Q: The target is the acyl-coenzyme A thioesterase THEM4 from Thermus: MARNPFLDWLSPERFVRGEGRAELEVAVREEFLQARGAVHGGILASLLDTAMGSAAGSLGVRVVTADLNVSYLRPAVSHRLYVKAQVIYQGDRLYFVEGSVLDHNGSEVARGKGIFFRVG

The starting binder is an antibody Fv, numbered sequentially along each chain: VH: EVQLVQSGAEVKKPGSSVKVSCKASGGTFDGYIISWVRQAPGQGLEWMGGIITYFDVTNYAQKFQGRVTITADESTSTAYMELSSLRSEDTAVYYCARSPAFRRGFDSWGQGTLVTVSS VL: NFMLTQPHSVSESPGKTVTISCTRSSGNIGFSYVYWYQQRPGSAPTTVIYRNNKRPSGVPDRFSGSIDSSSNSASLTISGLKTEDEADYYCQSFDSNTPNKVFGGGTKLTVL

Backbone model:
């Protein structure tokens, strides 16, 4: 059984994917917080990368991240985060994907755009 | 060393409101959560709510939603808890408690404020 | 939506070891941190264990905390009991799906 220790550490819940889409939820743990109590930007980026890569992979390919751009729209002061991702363009080797992170009130705290490269 | 100093004891009539203050001595609230915890006579500790002072974000226990208001004044390093529509079962010692904003437990406690609700 | 259950009281002789349990009714205790507070009569609580098993500065190393995932419980262990350890002890954890903090019912420790 292959293990992904980083994904296990994030502990995503209700993780679903298919047809170029992915959704997941994560409970916010103390380890995710920056000094002022919002979710650390690195955690938001990691959640986006996970969901967006899974969205691309749901099309039957294995991918690696080639580019990830994250816009941090408001402080992620939340006990739970909701992540969704969607492939917006599928080329031969390149998958263009967008994603969004919402807080427990449904407000968008971060937005991702990325390019994933097919390796297999 | 930070000390949390609370306002003095109060006696209130049913139906009224009480506002308890909690001042950080020797430090600031910057980067902290200030929470309020109460303890009825002979009973255990009960979390009422808290405020992440940097973002001015409050969270309340469902039991107190609609009756409790927690605020903070960064310029004076003072937090406040106001409990409205008081009843006799609100008689308790009210504690403020502080945690770093990245923790979900408390590292210091105020001395407590006795609020007595009687007719 | 969970409770933390502690024994109402425990007692033990000076110099001995006592363990106070804290059992979580739902959700995995290993996914949240447990904090322990000591409250002497007439006094505010003070923190003796944070994040399951860590001691704040000034808390003697005879205080220790642990987690048992199989019983969904946390424990506070006090070795080398002293009469000044006589107090009420509360565990506290949180709900990872809400901002709520939850205390156990408290345990009165008597040192005889």
């Amino acid at each position: 059984m292959a293990r992904n220790p980083f994904l296990d550490w994030l502990s995503p819940e209700r993780f679903v994917r298919g047809e170029g889409r992915a959704e997941l939820e994560v409970a916010v743990r103390e380890e995710f917080l920056q000094a002022r109590g919002a979710v650390h930007g690195g955690i938001l980026a990691s959640l986006l990368d996970t969901a967006m890569g899974s969205a691309a992979g749901s099309l039957g390919v294995r991918v690696v991240t080639a580019d990830l751009n994250v816009s941090y729209l408001r402080p992620a002061v939340s006990h739970r985060l909701y992540v969704k991702a969607q492939v917006i363009y599928q080329g031969d080797r390149l998958y263009f994907v967008e994603g969004s992170v919402l807080d427990h009130n449904g407000s968008e705290v971060a937005r991702g755009k990325g390019i994933f490269f097919r390796v297999g | 060393e930070v000390q949390l100093v609370q306002s003095g004891a109060e006696v209130k009539k049913p139906g009224s409101s009480v506002k308890v203050s909690c001042k950080a001595s020797g430090g600031t609230f910057d980067g902290y959560i200030i929470s309020w915890v109460r303890q009825a006579p002979g009973q255990g500790l009960e979390w009422m709510g808290g405020i992440i002072t940097y973002f001015d974000v409050t969270n309340y226990a469902q039991k107190f939603q609609g009756r409790v208001t927690i605020t903070a004044d960064e310029s004076t390093s003072t937090a406040y808890m106001e409990l409205s529509s008081l009843r006799s079962e609100d008689t308790a010692v009210y504690y403020c408690a502080r945690s770093p904003a990245f923790r979900r437990g408390f590292d210091s406690w105020g001395q407590g404020t006795l609020v007595t609700v009687s007719s | 939506n969970f409770m933390l259950t502690q024994p109402h009281s425990v007692s033990e002789s000076p110099g001995k070891t006592v363990t106070i349990s804290c059992t979580r009714s739902s959700g995995n205790i290993g996914f949240s941190y447990v904090y322990w507070y000591q409250q002497r009569p007439g006094s505010a609580p003070t923190t003796v264990i944070y994040r399951n098993n860590k001691r704040p500065s000034g808390v003697p190393d005879r205080f220790s905390g642990s987690i048992d995932s199989s019983s969904n419980s946390a424990s506070l262990t006090i070795s080398g009991l002293k009469t000044e350890d006589e107090a009420d002890y509360y565990c506290q954890s949180f709900d990872s799906n809400t901002p709520n903090k939850v205390f156990g019912g408290g345990t009165k420790l008597t040192v005889l």

A: Every structure here is a computed model, and every binding outcome is a prediction rather than a measurement.

Q: The first trial pairs H:glycine 31 to isoleucine, in the binder's heavy chain, with L:tyrosine 33 to histidine, in its light chain. How does binding shift, if at all?

A: Predicted binding shifts sharply downward. In the parent sequence, H:Gly31 in CDR-H1 only grazes target Ala35 and Arg36, while L:Tyr33 in CDR-L1 rests against target Glu30 and Glu31 and hydrogen bonds to the latter. The variant has no reliable pose. Histidine may lack tyrosine's reach, or isoleucine may crowd its site, but the effects cannot be separated.

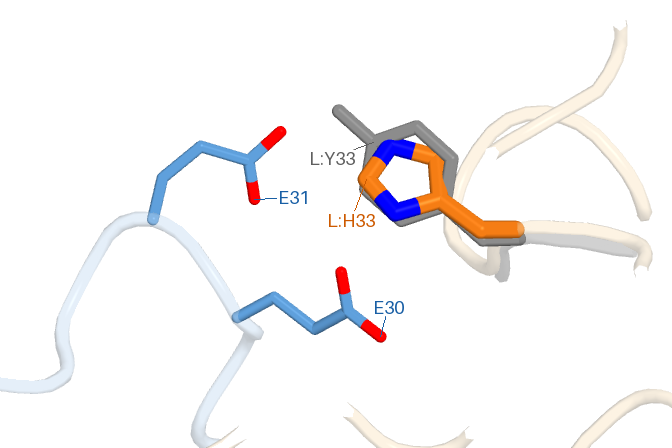
L:tyrosine 33 to histidine is overlaid on the parent pose, with the old side chain gray, the new one orange, and target Glu30 and Glu31 blue. Throughout, dashed lines are the polar contacts of just the one model drawn; the text counts only contacts that most of the models share.

Q: Is there any binding benefit from H:phenylalanine 55 to tyrosine?

A: No benefit and no harm are predicted. H:Phe55 in CDR-H2 lies against target Arg36, Ala38, Pro75 and Val77. Tyrosine keeps those contacts and adds a hydrogen bond to target Gln34, which may only repay the cost of taking its hydroxyl out of water. Phenylalanine stays.

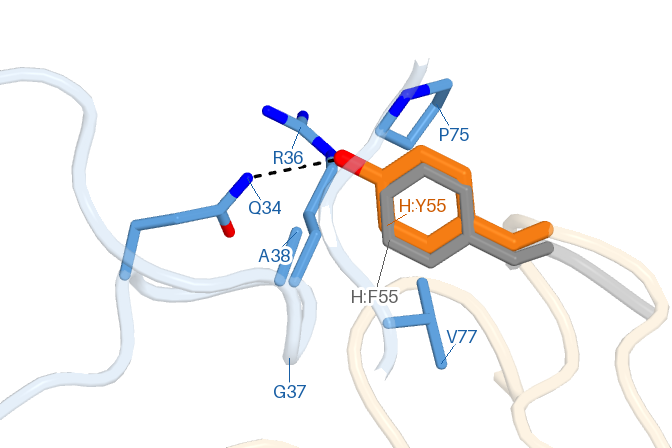
H:tyrosine 55 replaces phenylalanine among target Gln34, Arg36, Gly37, Ala38, Pro75 and Val77.

Q: I need a binder at least as good as the parent sequence. Does H:arginine 104 to leucine with L:tyrosine 33 to asparagine clear that bar?

A: No, it is predicted to fall far short. H:Arg104 in CDR-H3 leans on target Glu30 and hydrogen bonds to it through its own backbone, and L:Tyr33 touches the same glutamate. The variant cannot be placed with confidence. Removing a positive charge and an aromatic ring beside this acidic patch is plausibly costly, though neither substitution can be blamed alone.

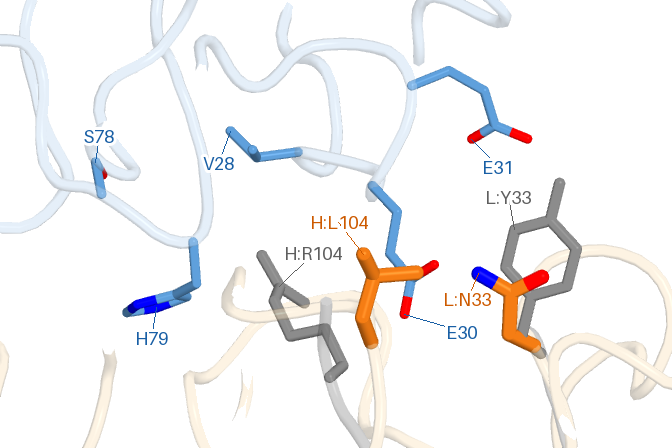
H:arginine 104 to leucine and L:tyrosine 33 to asparagine are overlaid on the parent pose near target Val28, Glu30, Glu31, Ser78 and His79.

Q: Can you tell me how binding shifts with H:tyrosine 54 to leucine plus L:tyrosine 33 to glutamine?

A: It drops steeply in the prediction. H:Tyr54 in CDR-H2 sits against target Arg36, so this pair removes one ring there and another at the target's two glutamates. No dependable pose emerges. All three variants lacking L:Tyr33 fare badly, which suggests that it matters, but each carries a second substitution.

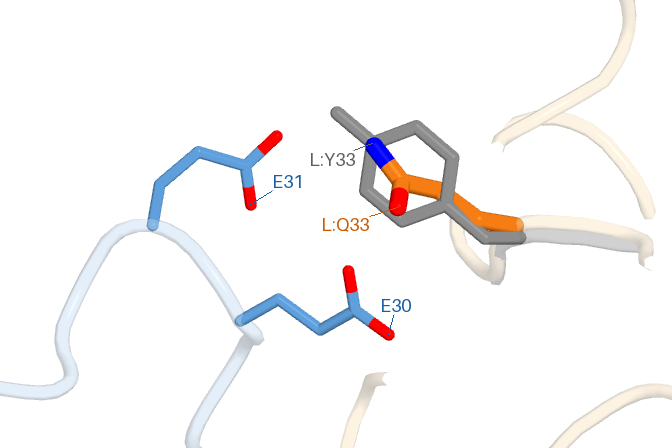
L:tyrosine 33 to glutamine is overlaid on the parent pose beside target Glu30 and Glu31.

Q: Any benefit from H:arginine 104 to tyrosine by itself?

A: None, it is a large predicted liability. Arginine's backbone hydrogen bond and packing at target Glu30 give way to a complex too uncertain to interpret. Tyrosine has the same backbone, so the side chain probably matters, perhaps because a flexible, positive arginine suits the glutamate better than a rigid, neutral ring.

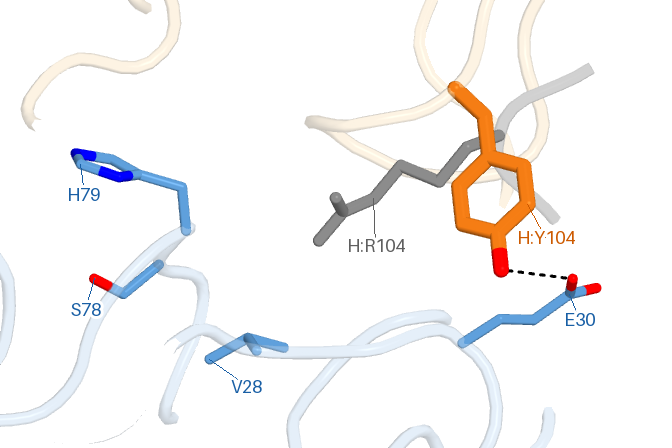
H:arginine 104 to tyrosine is shown with target Val28, Glu30, Ser78 and His79.

Q: Is H:phenylalanine 102 to serine at least as good as the parent sequence?

A: Yes, it roughly matches it in predicted binding. H:Phe102 in CDR-H3 presses against target Leu33 and Ala35, whereas serine only brushes them and their neighbors. The salt bridge from L:Arg51 in CDR-L2 to target Glu31 also disappears. Neither ring nor bridge appears essential, but without a gain the parent sequence stands.

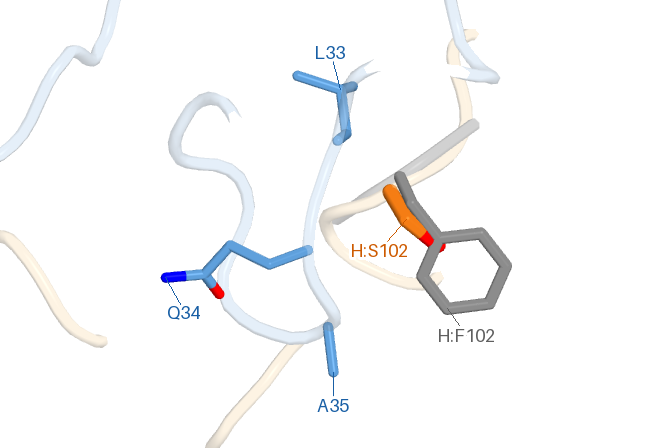
H:phenylalanine 102 to serine is shown beside target Leu33, Gln34 and Ala35.

Q: Which way, if any, does binding move with H:isoleucine 52 to asparagine?

A: Predicted binding moves upward. H:Ile52 in CDR-H2 makes only glancing contact with target Arg36 and Val77, while asparagine hydrogen bonds to the backbone of that arginine. A small amide seems to suit this backbone better than a hydrocarbon does.

In CDR-L3, L:Ser96 gains packing against target Ala27 and a backbone hydrogen bond to target Arg80. Meanwhile L:Asn97 loses its hydrogen bond to target Arg80, and L:Arg51 its salt bridge to target Glu31. H:Asn52 joins the parent sequence.

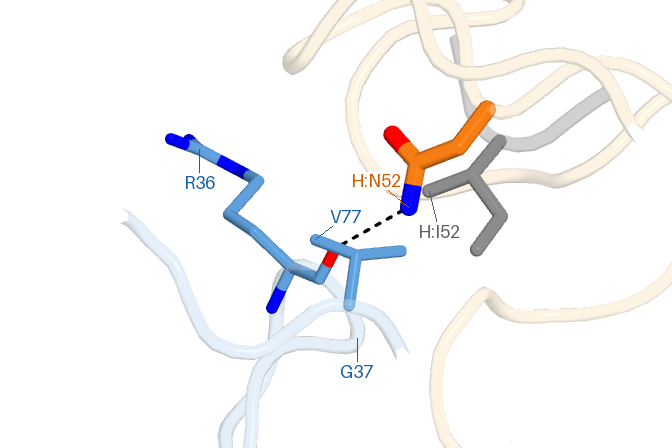
H:isoleucine 52 to asparagine is shown with target Arg36, Gly37 and Val77.

Q: On this new parent sequence, is there any benefit from H:phenylalanine 55 to tyrosine?

A: None, here it is predicted to be a serious liability. Tyrosine again keeps phenylalanine's contacts and bonds to target Gln34. Elsewhere, L:Asn97 regains its bond to target Arg80, but L:Ser96 loses its packing against target Ala27 and L:Thr98 loses a backbone hydrogen bond to target His79. These changes do not clearly explain so large a drop.

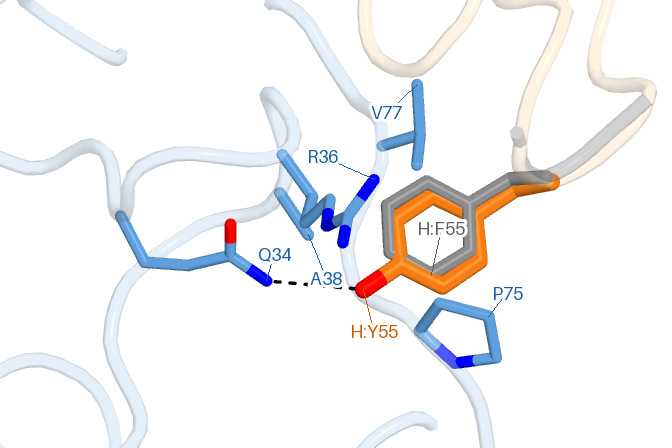
H:phenylalanine 55 to tyrosine is shown with target Gln34, Arg36, Ala38, Pro75 and Val77.

Q: Does H:alanine 101 to tyrosine meet the standard of the parent sequence?

A: No, its computed binding falls far below it. Both residues at this CDR-H3 position lie against target Arg36, so the contacts offer no explanation. A bulky ring may be hard to accommodate where H:Tyr54 and H:Phe55 already flank that arginine.

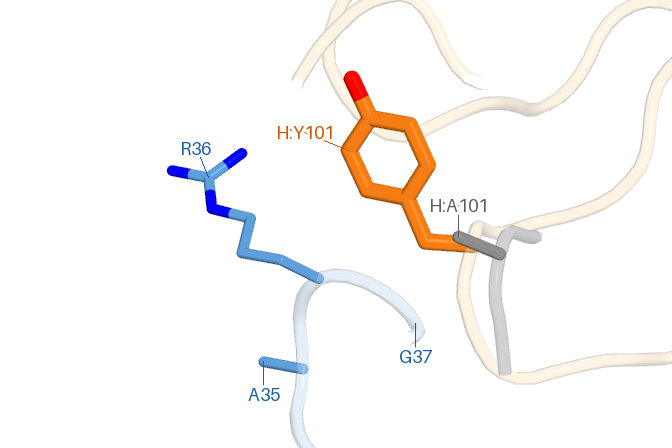
H:alanine 101 to tyrosine is shown beside target Ala35, Arg36 and Gly37.

Q: Does binding shift with L:proline 99 to serine?

A: It is predicted to shift upward. Proline and serine both rest against target His79 from CDR-L3. Nearby, L:Asn97 recovers its hydrogen bond to target Arg80, while backbone hydrogen bonds are lost from L:Ser96 to target Arg80 and from L:Asn97 and L:Thr98 to target His79. That exchange does not obviously account for a gain, though removing proline's constraint may let the loop settle more comfortably. L:Ser99 is carried forward alongside H:Asn52.

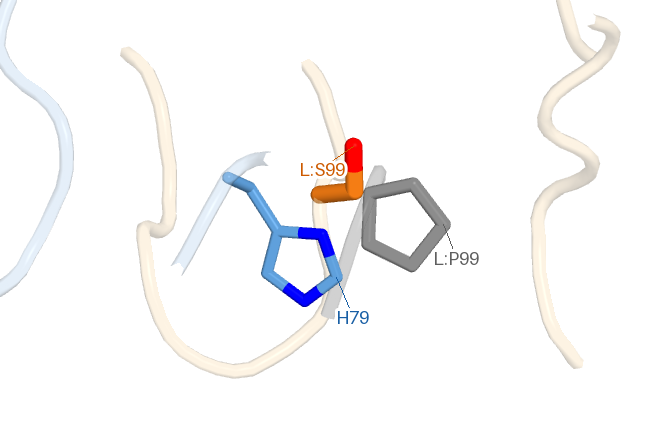
L:proline 99 to serine is shown next to target His79.

Q: With both in place, does H:phenylalanine 55 to tyrosine bring any benefit?

A: The prediction shows neither benefit nor harm, so phenylalanine remains. The ring contacts persist and the bond to target Gln34 appears again. Across three parent sequences that extra bond never brings an improvement, and the same local contacts accompany very different outcomes.

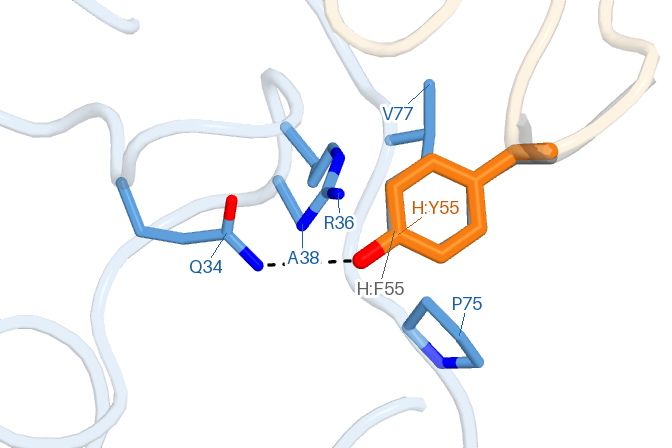
H:phenylalanine 55 to tyrosine is shown amid target Gln34, Arg36, Ala38, Pro75 and Val77.

Q: Does H:asparagine 52 to glutamate clear the bar set by the parent sequence?

A: No, it is expected to miss by a wide margin. Asparagine bonds to the backbone of target Arg36, whereas the glutamate variant has no trustworthy pose. Glutamate is longer, carries a negative charge and lacks the amide's hydrogen bond donor, any of which could make it a poor fit.

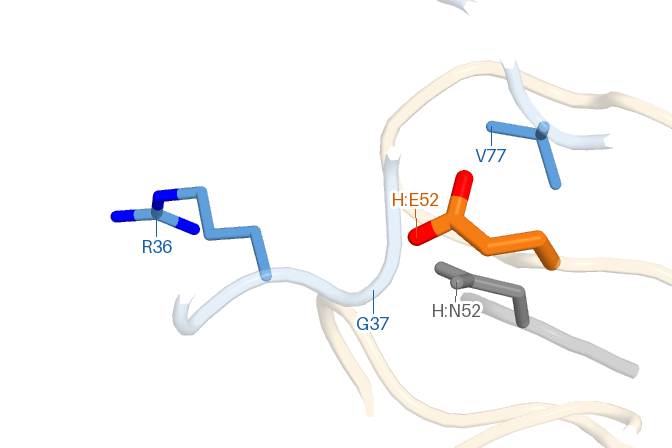
H:asparagine 52 to glutamate is shown with target Arg36, Gly37 and Val77.

Q: How does binding respond to L:tyrosine 35 to asparagine?

A: Modeled binding falls sharply. L:Tyr35 in CDR-L1 hydrogen bonds to target Glu30, and with asparagine the binder's placement becomes uncertain. Asparagine can form hydrogen bonds too, but is probably too short to make this one.

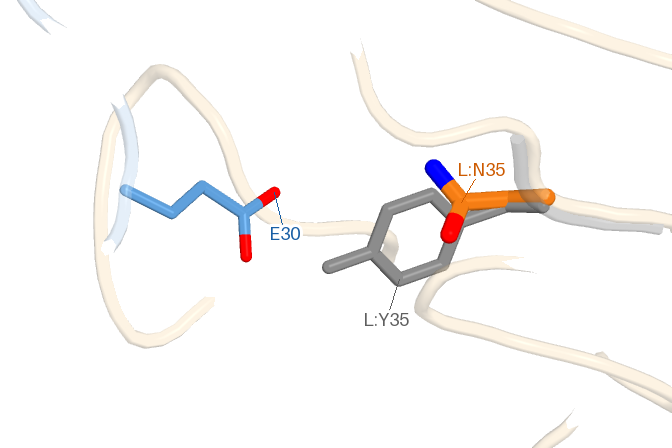
L:tyrosine 35 to asparagine is overlaid on the parent pose beside target Glu30.

Q: Any benefit from H:phenylalanine 102 to serine together with L:serine 99 to glycine?

A: Yes, a predicted benefit, and both are kept. H:Phe102 rests against target Ala35 in this parent sequence, while serine only skims target Glu30, Leu33, Gln34 and Ala35. L:Gly99 likewise has just a light touch on target His79, where serine fits closely. H:Arg104, however, gains packing against target Leu33, so smaller residues may give the loops room to adjust. Neither substitution earns the credit alone: H:Ser102 is neutral on the starting sequence, and L:Gly99 has no separate trial.

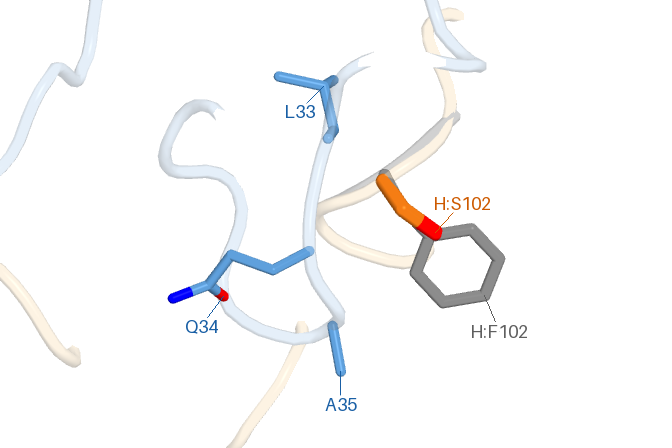
H:phenylalanine 102 to serine is shown with target Leu33, Gln34 and Ala35.

Q: Which design is best overall?

A: The predictions put this one first: VH: EVQLVQSGAEVKKPGSSVKVSCKASGGTFDGYIISWVRQAPGQGLEWMGGINTYFDVTNYAQKFQGRVTITADESTSTAYMELSSLRSEDTAVYYCARSPASRRGFDSWGQGTLVTVSS VL: NFMLTQPHSVSESPGKTVTISCTRSSGNIGFSYVYWYQQRPGSAPTTVIYRNNKRPSGVPDRFSGSIDSSSNSASLTISGLKTEDEADYYCQSFDSNTGNKVFGGGTKLTVL

It differs from the start by H:isoleucine 52 to asparagine, H:phenylalanine 102 to serine and L:proline 99 to glycine. Its predicted binding is far better, and its interface is modeled with confidence.

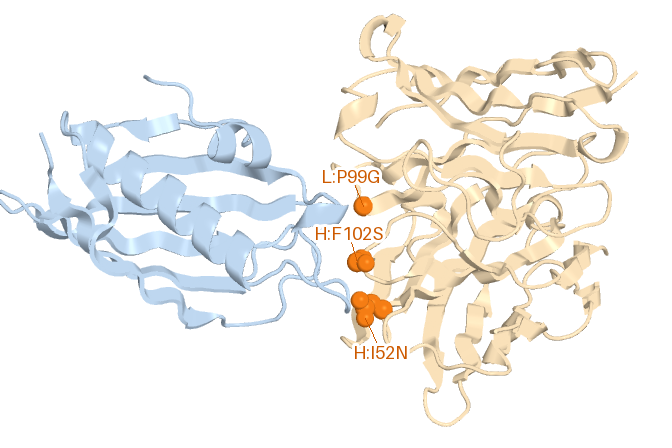
The whole final complex shows the target in pale blue, the binder in pale orange, and side chains that differ from the start as orange spheres.

Q: What does this target want from a binder?

A: The predictions favor holding two main patches. At target Glu30 and Glu31, they favor positive charge and far-reaching hydrogen bond donors, supplied by H:Arg104, L:Arg51, L:Tyr33 and L:Tyr35. At target Arg36, they favor a short amide at H:Asn52 to bond with the backbone and a small residue at H:Ala101. H:Asp30 adds a salt bridge to that arginine, H:Tyr54 and H:Phe55 set rings against it, and H:Phe55 and H:Val57 cover target Val77.

Alongside these patches, L:Phe94, L:Ser96 and L:Asn97 meet target His79, Ala27 and Arg80 respectively, and the best design pairs two small residues, L:Gly99 and H:Ser102.

The predictions argue against shortening the light-chain tyrosines, replacing H:Arg104, putting glutamate at H:52 or adding a ring at H:101. Tyrosine at H:55 is neutral at best, despite its extra hydrogen bond.